The target was the dinitrogenase iron-molybdenum cofactor biosynthesis protein from Desulfurobacteriaceae.

Target sequence: MKVAVPILDTEVQGKKLVNAHFGKSNYFAIVDIATEKLEVVKNPGLHLERGRGMLIADMFSEKNVKAVLVKEMGPGSFDKIRNILGIKVYLIPPQVKFLDDAIKKFKKGELEELLEPNEDRH

Starting minibinder sequence: MTLIEQIRLLEKLIKKYGSEKDNALLRAYLYVKKRARTKEEKALVARAKRVFIEVIQEAEEREKAQ

Predicted starting complex, target first:
């Protein structure tokens, strides 16, 4: 089972950090839950201000992503990820900073499923 | 309608409706992508994706100009 998490460019003490932003994240970590193998993938929609969700959705489909862990997700991306692809979206608590900790919580069933977008337009 | 014809129609619809109906077009794109088997079918799917990206980029540029 593969899980996607938006990650920052920078690391702390060699550990990857969760990015609070989904659509504008430069990178995604694709983690195989069974093997814990990690693939870092560049966001294919980086240069788009709208429609990034299409390219991200296509990439998640190619990588067989089944779940996404986020701090927030806007309505455009949520429609494509959850409603079109059927990829479940889980909420990372604000205090969780590291990719490894978010994955541990997911594996333990401790993350709440996001059932509607939680990022309003500005 | 053959798969080839469906992919060619998808490309035309992307050019016509692109950013306005992106969810419906994404569903159609994923449908044909999953069914493409031959080299020609896969090449047309790849071209449709490239056209979709171009249409999204062009729509974004038009919005910035306003």
């Amino acid at each position: 089972m593969k899980v996607a998490v938006p990650i920052l460019d920078t690391e702390v003490q060699g550990k990857k950090l969760v990015n609070a932003h989904f659509g504008k994240s430069n990178y995604f970590a694709i983690v195989d839950i069974a093997t814990e193998k990690l693939e870092v993938v560049k966001n294919p929609g980086l240069h788009l201000e709208r429609g990034r969700g299409m390219l991200i959705a296509d990439m998640f489909s190619e990588k067989n992503v089944k779940a996404v862990l986020v701090k927030e997700m806007g309505p455009g991306s949520f429609d494509k990820i959850r409603n079109i692809l059927g990829i479940k979206v889980y909420l990372i608590p604000p205090q969780v900073k590291f990719l490894d900790d978010a994955i541990k919580k997911f594996k333990k069933g401790e993350l709440e499923e996001l059932l509607e977008p939680n990022e309003d337009r500005h | 309608m053959t798969l080839i014809e469906q992919i060619r129609l998808l490309e035309k619809l992307i050019k016509k409706y692109g950013s306005e109906k992106d969810n419906a077009l994404l569903r159609a794109y994923l449908y044909v992508k999953k069914r493409a088997r031959t080299k020609e079918e896969k090449a047309l799917v790849a071209r449709a994706k490239r056209v979709f990206i171009e249409v999204i980029q062009e729509a974004e540029e038009r919005e910035k100009a306003q």

All structures and binding effects described here were predicted by computation, and none was measured.

## Candidate 1: N23I and R27V

The variant carrying N23I and R27V was predicted to bind the target less tightly than the starting design, which remained the incumbent, or best design so far. Both original residues sat on binder helix 2 against target I84, and N23 also hydrogen-bonded to target K80. Isoleucine and valine might seem good company for I84, but neither side chain can form a hydrogen bond. The variant could not be placed reliably on the target, so its new contacts were unknown, and neither mutation could be blamed alone.

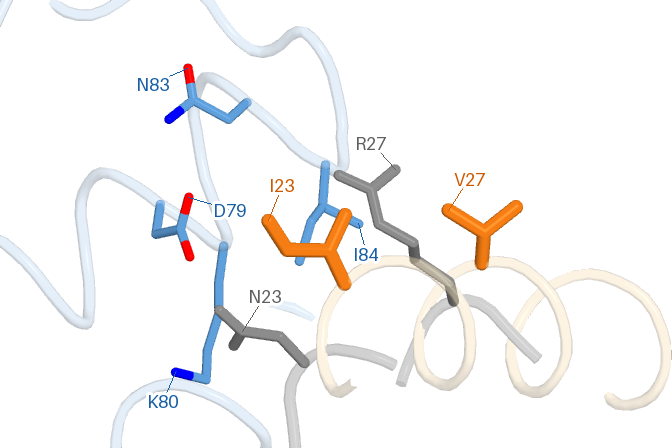
N23I and R27V are shown near target D79, K80, N83 and I84, with old side chains in gray, new ones in orange and target residues in blue. Dashes in these pictures mark polar contacts in a single prediction; only those that persist from model to model count as bonds in the text.

## Candidate 2: N23L and K33W

With N23L and K33W, the modelled association with the target deteriorated sharply. In the incumbent, K33 on helix 2 formed salt bridges with target D58 and E62. Tryptophan removed the positive charge facing this acidic patch, while leucine removed the amide that bonded to target K80. Either loss could have mattered, and there was no dependable model of the new complex to consult.

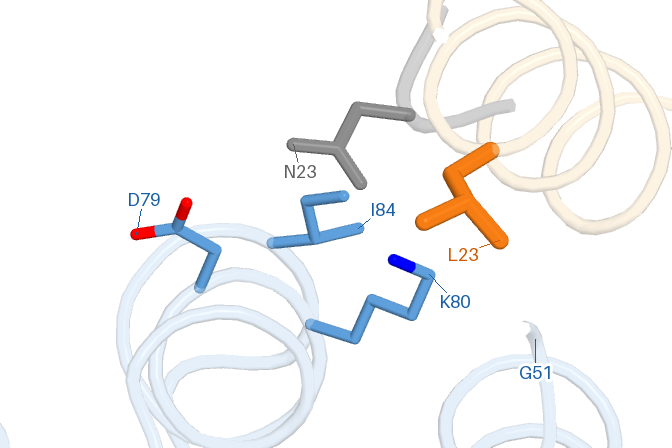
N23L is shown near target G51, D79, K80 and I84, with the variant laid onto the incumbent's pose.

## Candidate 3: K33H and K39E

Predicted affinity following K33H and K39E turned out far lower. Histidine is shorter than lysine and mostly neutral, making it a poor substitute in salt bridges to target D58 and E62. Binder K39, on helix 3, had no consistent contact with the target, so suspicion fell mainly on K33H. That remained an inference: the variant's placement was uncertain, and a charge reversal can also affect folding or act at a distance.

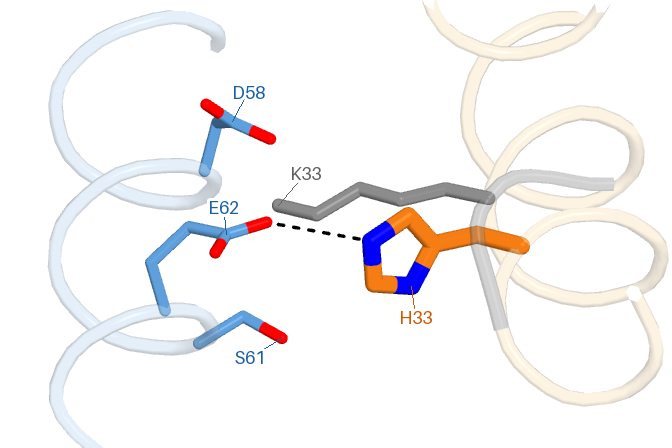
K33H is shown beside target D58, S61 and E62.

## Candidate 4: D22E

The D22E variant, built from the incumbent, was predicted to be the stronger binder. On helix 2, D22 had formed a salt bridge with target K80, and E22 kept it while also pairing with target R50. Glutamate carries the same charge on a side chain one methylene longer, which probably let it span these basic residues.

Elsewhere, binder K33 gained a hydrogen bond to the backbone of target D58, and binder I53 met target L48, although binder E60 lost its bond to the backbone of target E49. D22E was carried forward.

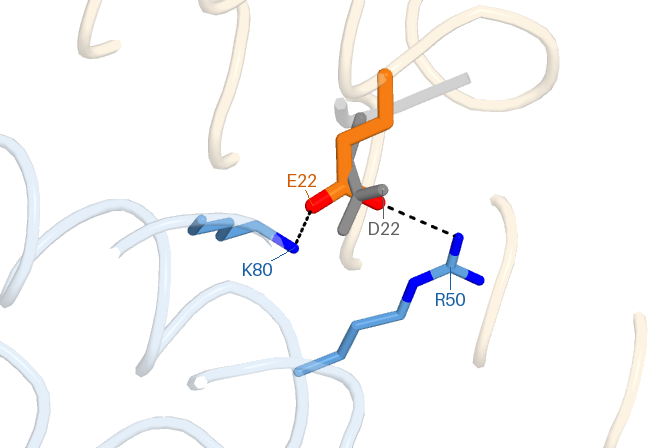
D22E is shown with target R50 and K80.

## Candidate 5: S19A and E63D

The complex between the target and the S19A, E63D variant was computed to be tighter than the incumbent's. S19, on binder helix 1, had only grazed target R50, whereas A19 hydrogen-bonded to it through its own backbone. Alanine favors helices and may have helped position that backbone. On helix 3, binder residue 63 stayed at the fringe of R50, and E60 lost a hydrogen bond to that arginine's backbone. Neither mutation was tested alone, and both passed into the new incumbent.

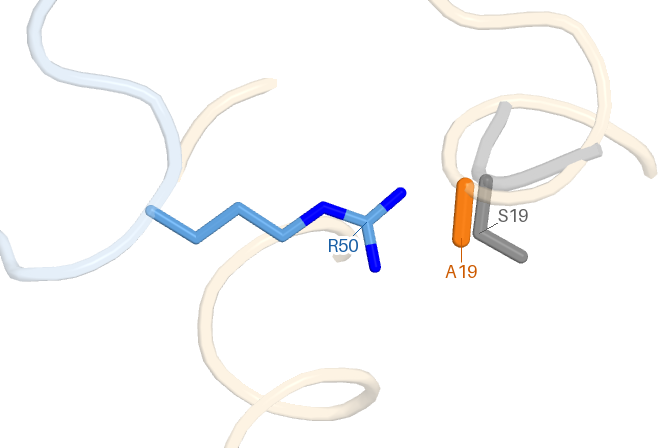
S19A is shown next to target R50.

## Candidate 6: L26W

With L26W, the binder's predicted hold on the target weakened. L26, on helix 2, had rested against target M54 and K80, and the larger tryptophan reached target A57, I84 and L85 as well. Binder E22 also gained contact with M54, but binder K33 lost its hydrogen bond to the backbone of target D58. The bulky ring may have disturbed the seating of the helix, a reminder that touching more of a surface does not guarantee a better fit. Leucine stayed.

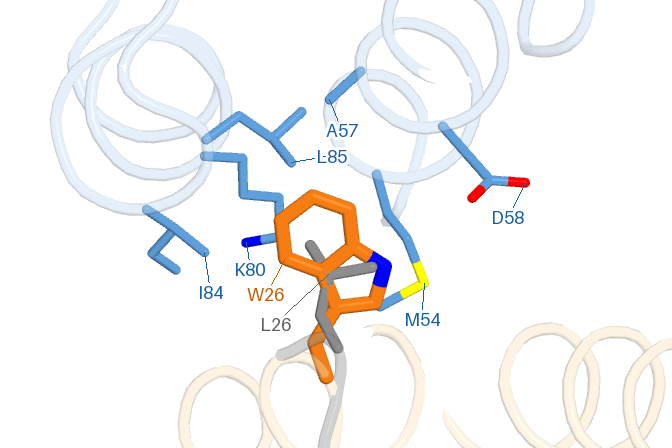
L26W is shown among target M54, A57, D58, K80, I84 and L85.

## Candidate 7: I56L

Computed affinity following I56L came out higher. Both side chains lay against target R50 from helix 3, so the visible differences were in their neighbors: binder I53 gained packing with target G51 and M54, and binder E60 with target E49. Leucine branches farther from the backbone than isoleucine and is more readily accommodated in a helix, which may have let helix 3 settle against the target loop containing R50. This variant became the incumbent.

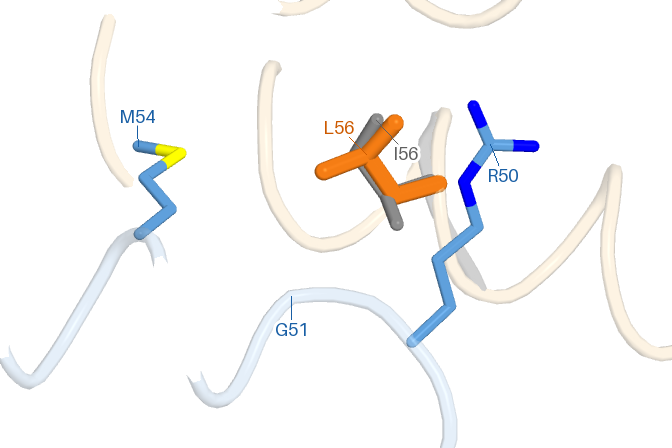
I56L is shown with target R50, G51 and M54.

## Candidate 8: R27M

Made from the new incumbent, the R27M variant was predicted to be neither stronger nor weaker as a binder. R27 had leaned on target I84 and hydrogen-bonded to the backbone of target N83. Methionine preserved only the packing, and binder I53 lost touch with target G51. This suggested that the hydrogen bond was dispensable, at least while a long side chain still covered I84. The mutation was not adopted.

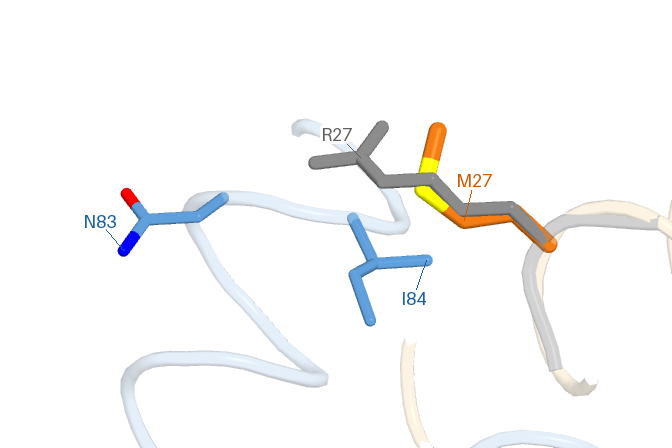
R27M is shown beside target N83 and I84.

## Candidate 9: L30R and Q57Y

The variant with L30R and Q57Y was expected to bind far less tightly than the incumbent. L30, on helix 2, had made a hydrophobic contact with target L85. Q57, on helix 3, had touched target L48 and hydrogen-bonded to the backbone of target R50. Arginine may have forced a charge into a nonpolar spot, and tyrosine may have been unable to reproduce glutamine's bond. No trustworthy binding arrangement emerged, and the effects of the mutations could not be separated.

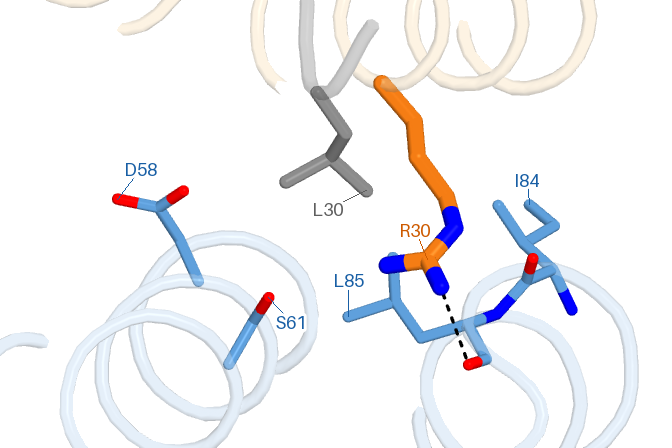
L30R is shown near target D58, S61, I84 and L85.

## Candidate 10: F52M

With F52M, the computed association became weaker. Binder F52, on helix 3, had pressed against target M54, and methionine kept that partner, but binder K33 no longer packed against target D58. Aromatic rings pair well with methionine, offering its sulfur and methyl group a broad, rigid surface. A flexible chain plausibly gave poorer support despite being hydrophobic. Phenylalanine was retained.

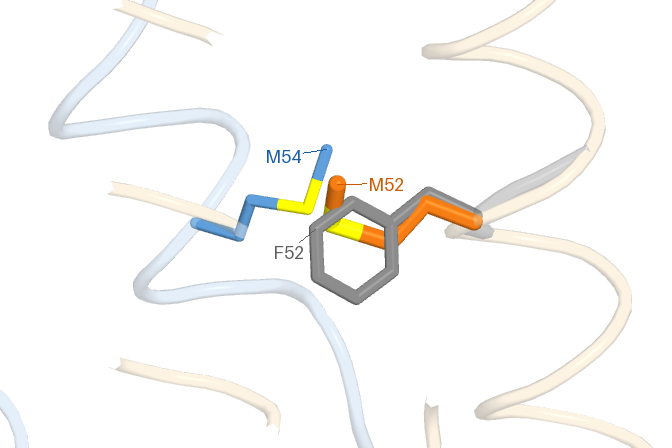
F52M is shown against target M54.

## Candidate 11: Y29H

Modelled affinity after Y29H was much lower. Y29, on helix 2, had both packed against target D58 and hydrogen-bonded to it. Histidine scarcely reached that aspartate, and binder K49 lost its own packing there. Although histidine can donate hydrogen bonds, it was probably too short to put a donor where the tyrosine hydroxyl had been. Because this mutation came alone, the large penalty could be assigned to replacing Y29.

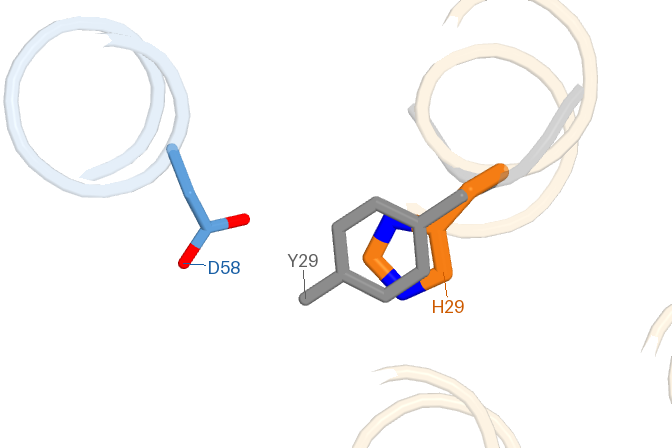
Y29H is shown with target D58.

## Candidate 12: L56N

The L56N variant was predicted to be a weaker binder than the incumbent it came from. Asparagine kept leucine's contact with target R50 and added target G51, but the arginine changed partners. It gave up its hydrogen bond to binder A19 and its salt bridge to E22, instead packing with binder A59 and pairing with D63. Binder E22 gained packing on target K80, while binder K33 lost its bond to the backbone of target D58.

A hydrophobic residue at position 56 may help hold R50 toward E22, since that salt bridge existed with either isoleucine or leucine.

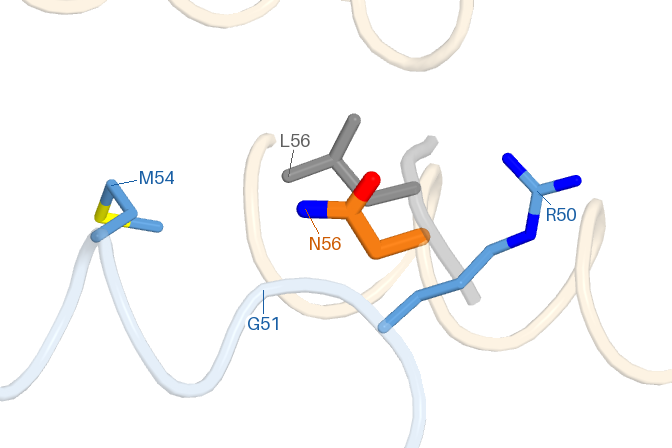
L56N is shown near target R50, G51 and M54.

## Candidate 13: E22M and N23L

The complex with the E22M, N23L variant was predicted to be far looser than the incumbent's. Binder E22 had bridged target R50 and K80, and N23 by now hydrogen-bonded to target D79 as well as K80, besides touching I84. Methionine and leucine roughly preserved size but could supply none of those polar bonds. With no reliable structure for the variant, the likeliest reading was that this charged patch needed polar partners, though each mutation's share was unknown.

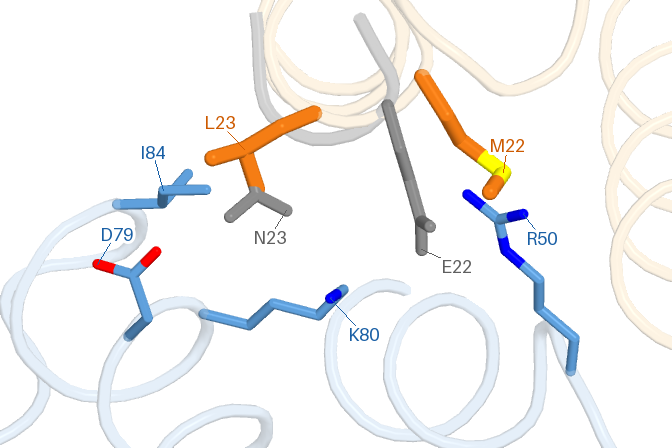
E22M and N23L are shown near target R50, D79, K80 and I84, with the variant laid onto the incumbent's pose.

## Candidate 14: E60D

With E60D, the predicted association deteriorated greatly. E60, on helix 3, had lain against target E49 and R50, despite sharing a negative charge with E49. The shorter aspartate kept that packing and added hydrogen bonds to the backbone of those residues, which looked favorable locally.

As with L56N, however, target R50 left binder A19 and E22 for A59 and D63. Binder K33 also lost packing with target D58. The recurrence suggested that the new partners of R50 were a poor exchange for the old ones.

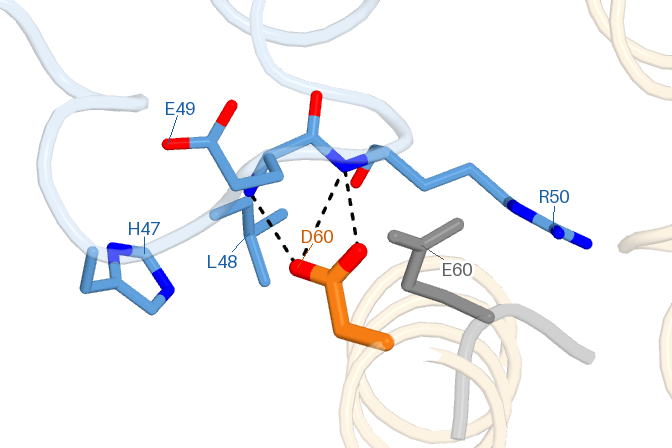
E60D is shown along target H47, L48, E49 and R50.

## Candidate 15: E60L and K64L

Predicted affinity following E60L and K64L turned out essentially unchanged, and the incumbent was kept. L60 still rested on target E49 and R50, now without charge repulsion, while L64 gave up the salt bridge that lysine had made to E49. Binder I53 and Q57 lost contact with target G51 and L48, respectively. Relief of the repulsion may have offset these losses. In this pairing at least, position 60 did not need an acid.

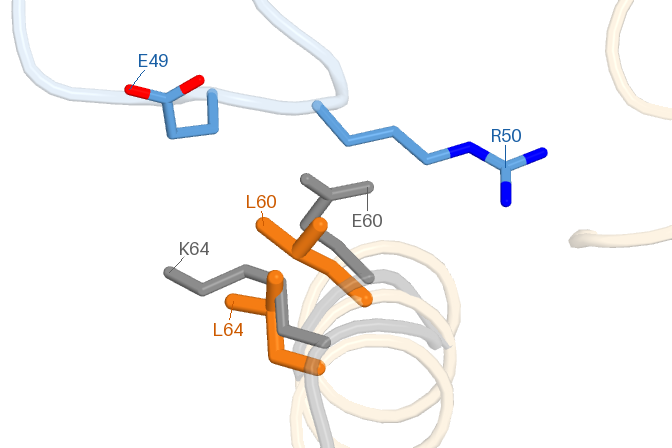
E60L and K64L are shown with target E49 and R50.

## Candidate 16: E22W

Built from the same incumbent, the E22W variant was computed to be by far the weaker binder. Tryptophan lay against target R50 but could not replace glutamate's salt bridges to R50 and K80, and the binder shifted on the target. Binder R27 paired with target D79, and Y29 and L30 met target M54. Meanwhile, binder N23 let go of target D79 and I84, and F52 came away from M54. The charge on E22 appeared to help anchor the pose, although tryptophan's bulk may also have driven the shift.

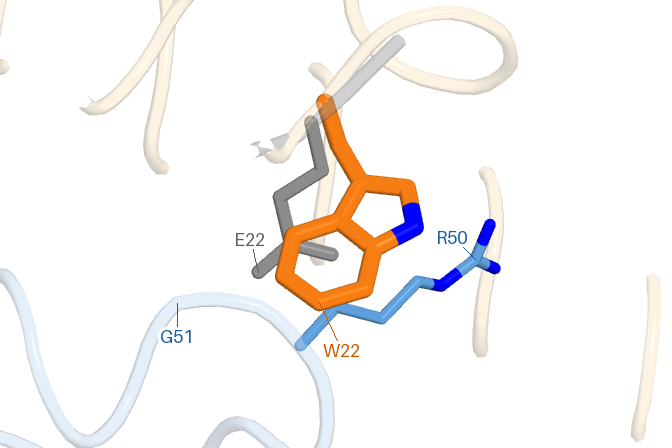
E22W is shown near target R50 and G51, with the old binder laid onto the new pose.

## Candidate 17: F52I

The F52I variant was predicted to bind the target far less tightly than the incumbent. Isoleucine still touched target M54, but neighboring binder I53 no longer did, and binder K33 lost its packing and backbone hydrogen bond with target D58. New contacts from binder E22 to target K80 and from binder L26 to target I84 did not compensate. Together with F52M, this suggested that the ring's shape mattered beyond its hydrophobicity, since both replacements also loosened K33 on the adjacent helix.

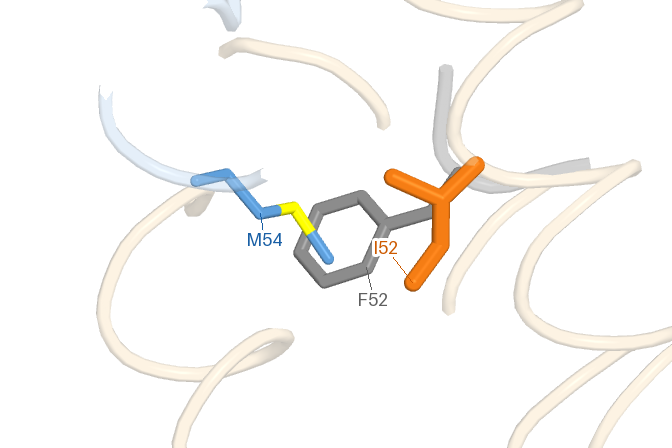
F52I is shown beside target M54.

## The final design

The best design overall was candidate 7, which carried S19A, D22E, I56L and E63D. It was predicted to bind far better than the start, and its interface was modelled with confidence.

Final sequence: MTLIEQIRLLEKLIKKYGAEKENALLRAYLYVKKRARTKEEKALVARAKRVFIEVLQEAEERDKAQ

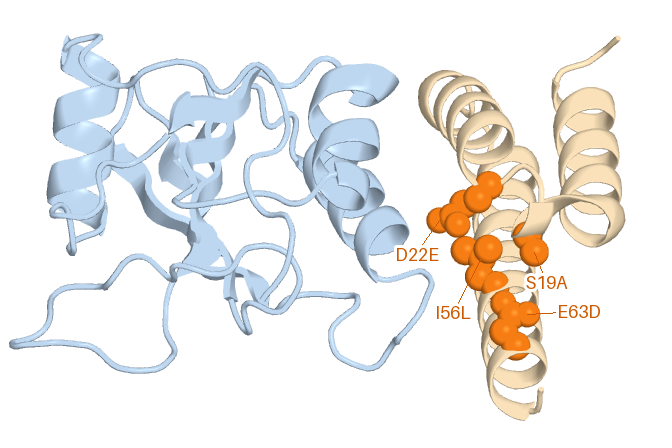
The whole final complex is shown with the target in pale blue, the binder in pale orange and the side chains that differ from the start as orange spheres.

## What this target wants from a binder

The predictions favored a hydrophobic center flanked by well-matched polar groups. On the basic side, they preferred glutamate at binder position 22, long enough to join target R50 and K80, with the A19 backbone and N23 supplying hydrogen bonds nearby. On the acidic side, they strongly preferred tyrosine to histidine at position 29, facing target D58. Binder K33 and K49 supplied positive charge there, although neither was tested alone.

In the center, the models favored phenylalanine at position 52 against target M54, leucine over tryptophan at 26, and leucine at 56 against target R50. Binder L30 and I53 completed the nonpolar surface. Position 27 tolerated methionine, and positions 60 and 64 tolerated leucines together.

The changes to avoid, by these predictions, were stripping polar groups from positions 22, 23 and 33, shortening Y29 or the acid at 60, replacing the ring at 52, crowding position 26 and making 56 polar. Arginine at 30 and tyrosine at 57 were unfavorable as a pair. Added contacts did not rescue any variant that separated target R50 from binder E22 or loosened the binder's hold on target D58.